Target, an ESAT-6-like protein from Bacillales: MSMRILVTPEELEGIAQQFRNGSDASRQQTAQLYQALQSLEGKWDGATKKRFFDQFEQSRRHMEAYVQLLDSIDQELRAIATRFRQADAQ

Starting binder: DDDDDIEDDIKALRKAIKKLKKFVDAFPDGFDDIERFAKDSDDDDDDDAIEIFELFMDFFQEQIEKFVKALESI

The predicted pose of the binder on its target:
């Protein structure tokens, strides 16, 4: 049918805030996991440890891309809300 | 006019939704190997790592599903 944005600027900003909070929480969770796994690094031996940390580092790079995506969505939603407010103000 | 700018913003948001869904699809594969490794270990320190990793996976899986639904409601 038509393009549907049926939400208010306030609702858009509320969703944007969820992405901002998610980005902050994701950074904290990733840092906590990395620190916890590094505290175990000296206790593990051999190829099993290397394979585990190689997999984690690959996932860590994906998490960094995820955080950047959340930040960009936060910014985009707020830009849309601003444009809606300007249109309403006439 | 501002209508063209709003249309560009909607297009960018739809691209962001596609990127988020693609990331969700890649995410479980990256963490499945870590989970299997942790379950095969008898070491108590591995149990601590398993618990931290499982909380990490639950957090991101739940968050991503929530965000996709939120964006699709727009």
């Amino acid at each position: 049918m038509s393009m549907r944005i049926l939400v208010t600027p306030e609702e858009l900003e509320g969703i944007a805030q969820q992405f901002r909070n998610g980005s902050d929480a994701s950074r904290q969770q990733t840092a906590q996991l990395y620190q916890a796994l590094q505290s175990l690094e000296g206790k593990w031996d051999g190829a099993t440890k290397k394979r585990f940390f190689d997999q984690f580092e690959q996932s860590r790079r994906h998490m960094e891309a995820y955080v950047q995506l959340l930040d960009s969505i936060d910014q985009e939603l707020r830009a849309i809300a601003t444009r809606f407010r300007q249109a309403d103000a006439q | 006019d501002d209508d063209d700018d709003i249309e560009d913003d909607i297009k960018a948001l739809r691209k962001a939704i596609k990127k988020l869904k693609k990331f969700v699809d890649a995410f479980p594969d990256g963490f499945d190997d870590i989970e299997r490794f942790a379950k095969d270990s008898d070491d108590d320190d591995d149990d601590d790592a398993i618990e931290i990793f499982e909380l990490f996976m639950d957090f991101f899986q739940e968050q991503i599903e929530k965000f996709v639904k939120a964006l699709e409601s727009i």

The binder's two helices lie along a largely helical site, covering hydrophobic target residues such as F19, L33, Y66, I73 and I80, with polar S26, Q55 and R83 alongside. Nothing was tested in the laboratory: all structures and binding effects are computed. Each design modifies the reference, the best binder so far.

## Design 1

What does D4E+D5L do in the binder's opening loop?

It brings a predicted gain and becomes the reference. Binder residue 5 trades a salt bridge with target R83 for packing on I80 and F84, while E4 only grazes F84. Leucine plausibly suits this nonpolar patch, though neither substitution is tested alone.

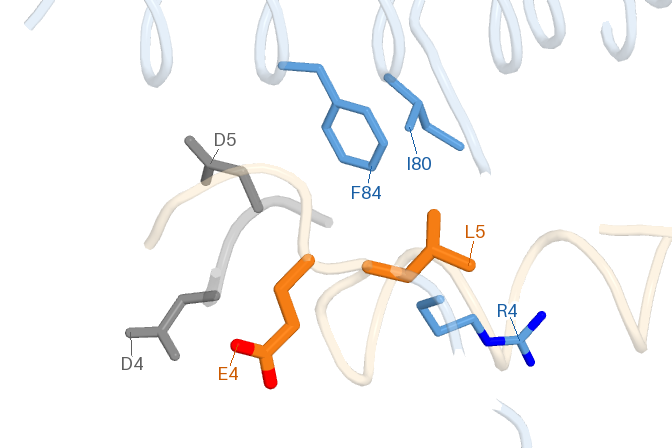
D4E+D5L near target R4, I80 and F84, with the old binder overlaid on the new pose: old side chains gray, new orange, target blue. Here and below, any dashes link polar atoms that lie close in one sampled model; the discussion ignores those that don't recur across predictions.

## Design 2

How does F67L+L71R fare in the second helix?

The calculation strongly disfavors it and finds no reliable pose. Binder F67 lay against target Q18, F19, G22 and L70, and binder L71 against F19, I73 and L77. Burying arginine's charge there is probably costly, but either substitution could contribute.

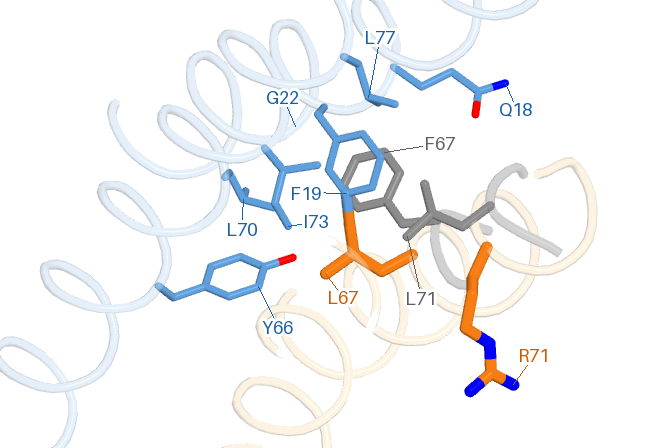
F67L+L71R near target F19, L70, I73 and L77.

## Design 3

What follows from F60Y+I64Y, also in the second helix?

A predicted loss. Binder Y60 hydrogen-bonds to target T30 and the S26 backbone but gives up phenylalanine's packing on Q29 and M63. Binder Y64 scarcely reaches target Y66, which isoleucine lay against. The new bonds apparently cannot repay the lost packing.

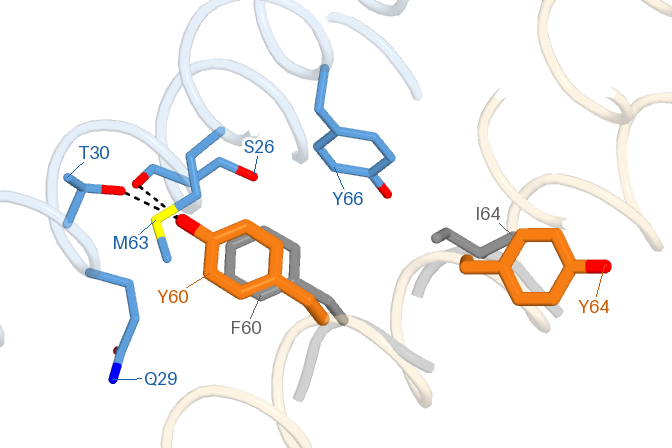
F60Y+I64Y near target S26, T30, M63 and Y66.

## Design 4

What happens with K66S+I74E, toward the binder's end?

The predicted loss is large, leaving no dependable pose. Binder K66 only brushed target Q18, whereas terminal I74 rested on L12 and I15. A carboxylate beside those hydrocarbon side chains is the likelier cause.

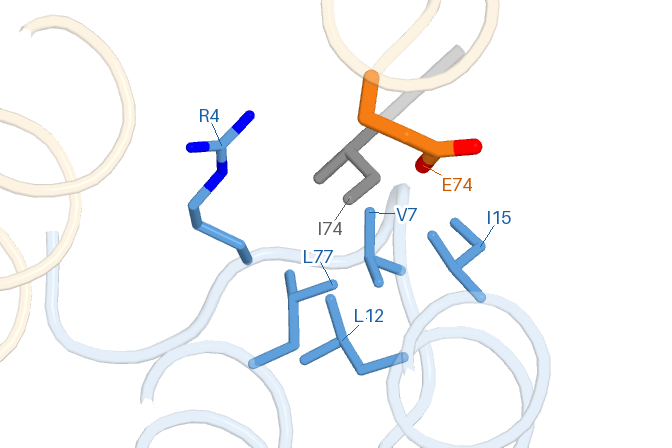
I74E near target L12, I15 and L77.

## Design 5

And G30H+I74Y?

This pair is heavily disfavored by the calculation, again without a trustworthy pose. Tyrosine may fit target L12 and I15 poorly, or histidine may crowd the first helix where glycine skimmed target Q55. The effects cannot be separated.

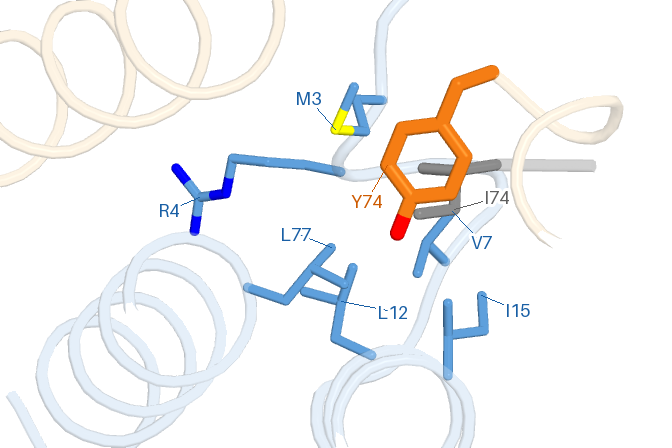
I74Y near target V7, L12 and I15.

## Design 6

What does F56Y change in the second helix?

Predicted binding stays about level, and the reference stands. The ring keeps its contacts with target Q29, T30, L33 and M63 and adds a hydrogen bond to T30. That bond may merely offset the cost of taking the hydroxyl out of water.

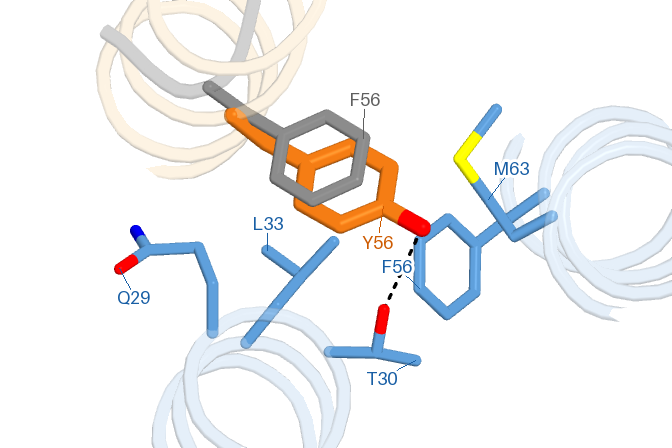
F56Y near target Q29, T30, L33 and M63.

## Design 7

How does A70K compare, late in the same helix?

The calculation is essentially indifferent, so alanine stays. It hardly reached target I15; lysine instead lies along Q18 and hydrogen-bonds to it. Elsewhere, binder I34 leaves target Q55. Once more, an added hydrogen bond yields no net benefit.

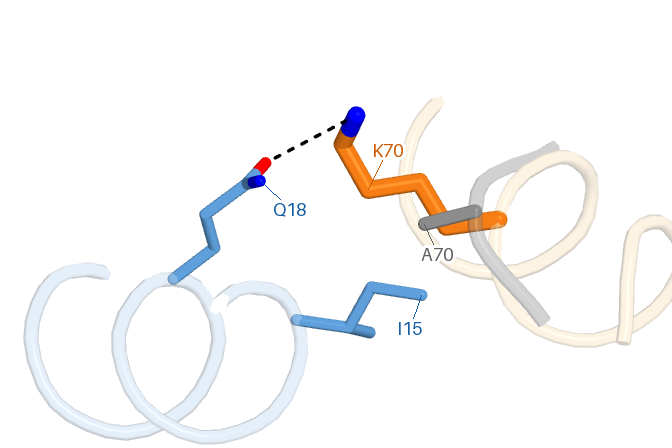
A70K near target I15 and Q18.

## Design 8

What about D3F+A70L, at opposite ends of the binder?

The calculation favors it, making it the reference. Binder D3 had no lasting contact; F3 packs on target P9, F84 and D88 and forms a backbone-to-backbone hydrogen bond with V7. Neighboring binder E4 gains a salt bridge to target R4, and binder L70 covers target I15, Q18 and F19. Added nonpolar burial at either end could explain the result.

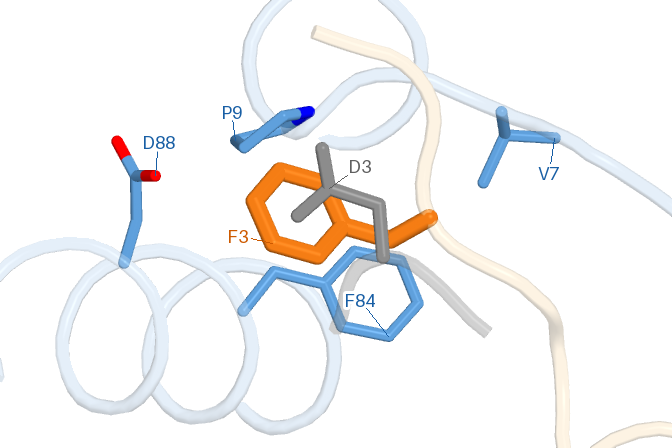
D3F near target V7, P9, F84 and D88.

## Design 9

Both halves of E4D+F67I preserve chemical class; what results?

A large predicted loss. The shorter binder D4 loses target R4 and L6, and adjacent F3 loses its V7 bond and P9 contact. Binder I67 retains target F19 and L70 but not Q18 or G22. Reach and shape seem to matter, though the blame cannot be divided.

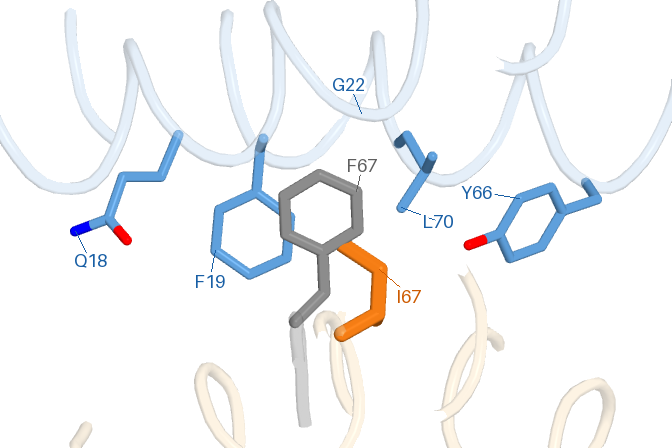
F67I near target Q18, F19, G22 and L70.

## Design 10

What does the first-helix charge reversal E7K do?

It is disfavored by the calculation. Neither side chain touches the target consistently. Farther off, binder F23 loses target H62 and binder F60 loses Q29, while binder F59 gains S26. The contacts offer no clear explanation.

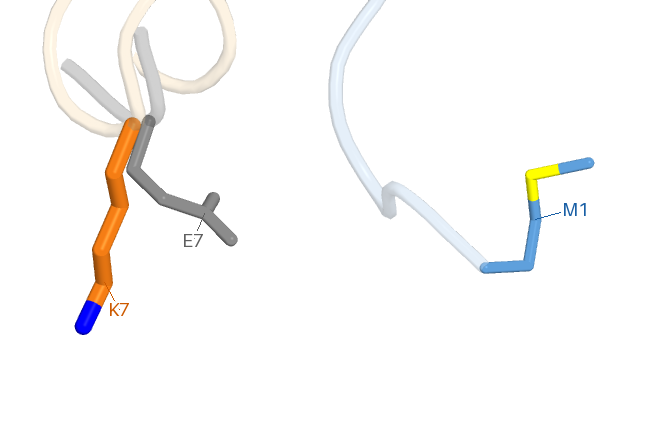
E7K near target M1.

## Design 11

Where does D33K+F67L, one substitution per helix, lead?

To a predicted gain and a new reference. Binder K33 packs on target Q55, which aspartate only grazed. Binder L67 keeps target Q18, F19 and L70, and neighboring K66 now hydrogen-bonds to Q18. Credit is uncertain, but leucine's acceptance here points to L71R as the problem in design 2, albeit in a different background.

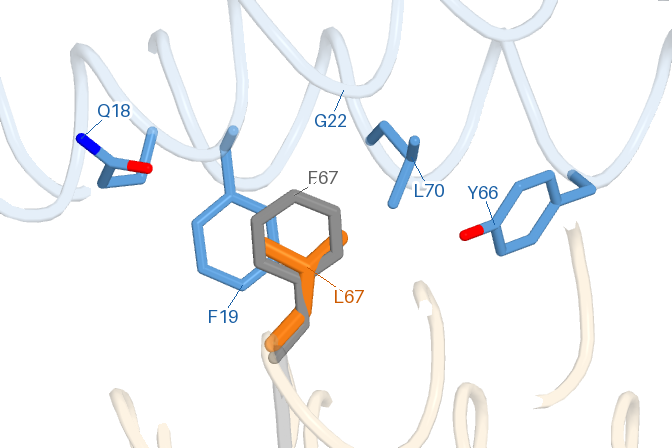
F67L near target Q18, F19, G22 and L70.

## Design 12

What is the effect of P28A, within the first helix?

It is favored by the calculation and carried forward. Neither residue holds a target contact. Alanine supplies the backbone NH that proline lacks, so it may steady the helix. Elsewhere, binder F53 gains target F52, while binder D45 and I52 lose W44 and L33, respectively.

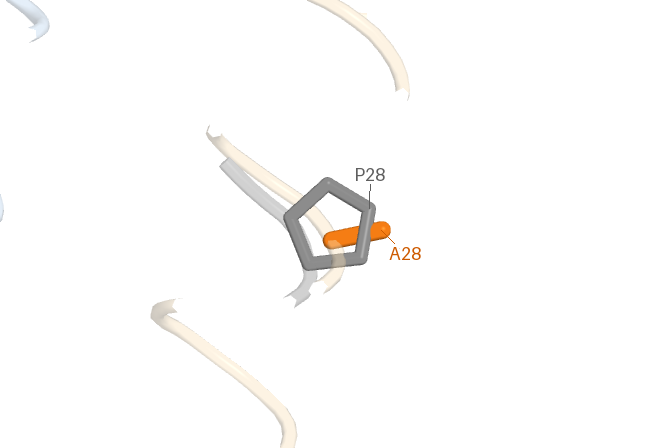
P28A, with no target residue close enough to draw.

## Design 13

How does the binder respond to F3V+L67S?

With a steep predicted loss. Binder V3 keeps the backbone bond to target V7 and packing on F84, but misses P9 and D88. Binder S67 retains target F19 and hydrogen-bonds to Y66, yet loses Q18 and L70. Both smaller side chains probably leave too much surface uncovered.

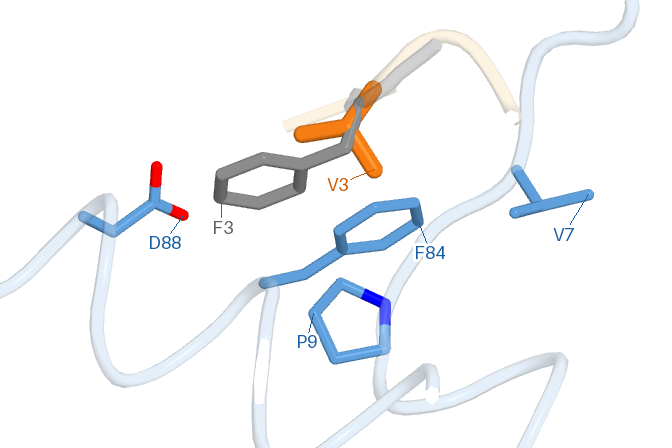
F3V near target V7, P9, F84 and D88.

## Design 14

What does D43P do in the loop between the helices?

It makes little predicted difference and is not kept. Aspartate just brushed target K43 and W44; proline has no persistent contact. Binder D48 gains a salt bridge to K43 as binder D45 lets go of it, perhaps an even exchange.

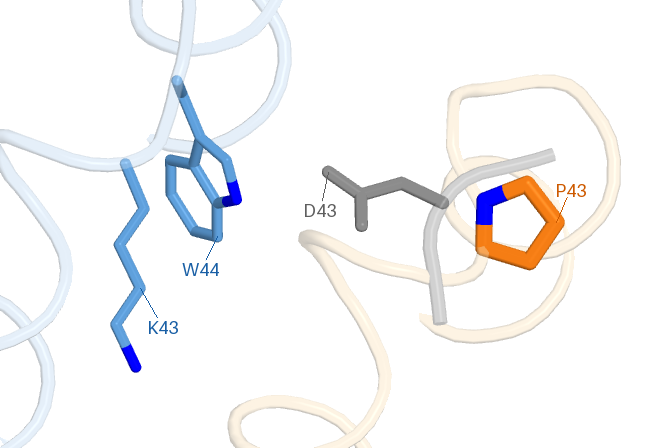
D43P near target K43 and W44.

## Design 15

What comes of F37W+D43M, in the first helix and that loop?

The prediction is a near tie, leaving the reference unchanged. Binder W37 adds target T48 and F52 to phenylalanine's contact with R51. Binder M43 packs on target W44, but binder D46 loses its hydrogen bond there. More packing in this region brings no evident reward.

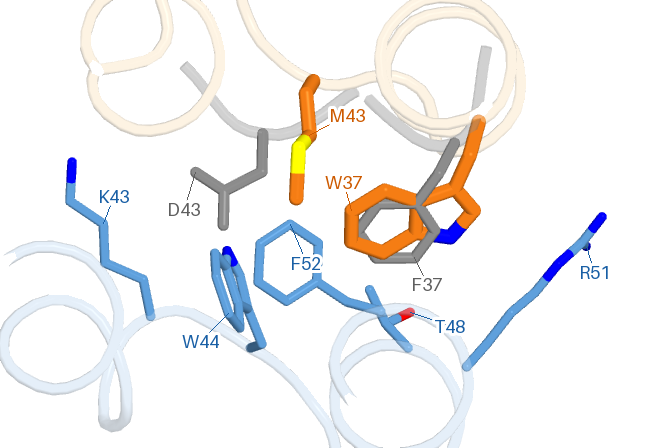
F37W+D43M near target W44, T48, R51 and F52.

## Design 16

Binder D9, in the first helix, sits near target E76; how does D9K fare?

The calculation disfavors it sharply. Aspartate packed on target I80 and formed a salt bridge with R83. Lysine instead contacts target S72, I73 and E76, hydrogen-bonding to S72, in a different pose. The R83 pairing likely helps position the binder, outweighing repulsion from E76.

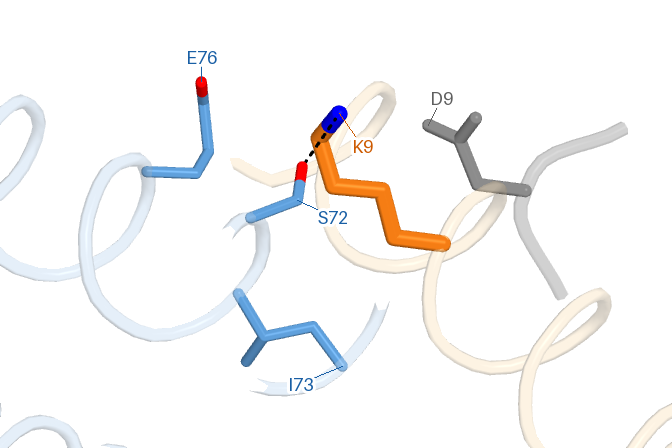
D9K near target S72, I73 and E76, with the old binder overlaid on the new pose.

## What the target wants

Design 12 is the best overall, combining D3F+D4E+D5L+P28A+D33K+F67L+A70L, with a large predicted gain over the start and a confidently modelled interface.

Final binder: DDFELIEDDIKALRKAIKKLKKFVDAFADGFDKIERFAKDSDDDDDDDAIEIFELFMDFFQEQIEKLVKLLESI

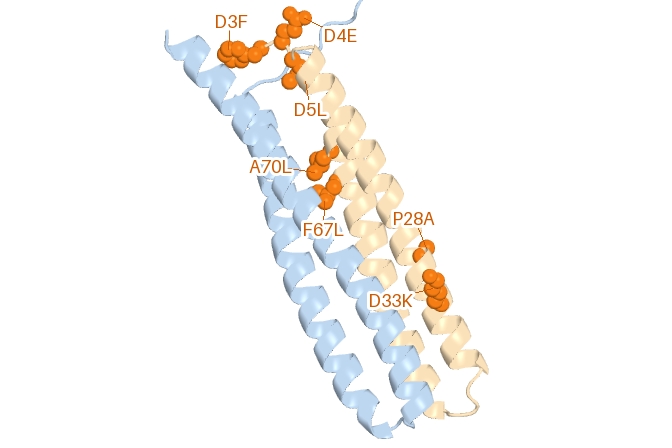
The final complex, target pale blue and binder pale orange, with substituted side chains as orange spheres.

The predictions favor an opening loop that pairs with the backbone of target I5 and V7, places binder F3 and L5 against target F84, and reaches target R4 with glutamate at position 4. They also favor aspartate at binder position 9, facing target R83, and alanine over proline at 28.

Along the helices, the preferred model keeps aromatic rings at binder positions 23, 27, 53, 56, 59 and 60, with binder Q63 hydrogen-bonded to target S26 and Y66; most of these go unvaried. Around target I15, Q18 and F19, it uses leucine at binder 67, 70 and 71 and isoleucine at 74.

The calculations argue against lysine at binder 7 or 9 and, from paired substitutions only, against charge at 71 or 74, tyrosine at 60, 64 or 74, shorter side chains at 3 or 4, and isoleucine or serine at 67. Extra hydrogen bonds from 56 or 70 and changes around 37 and 43 offer no predicted advantage.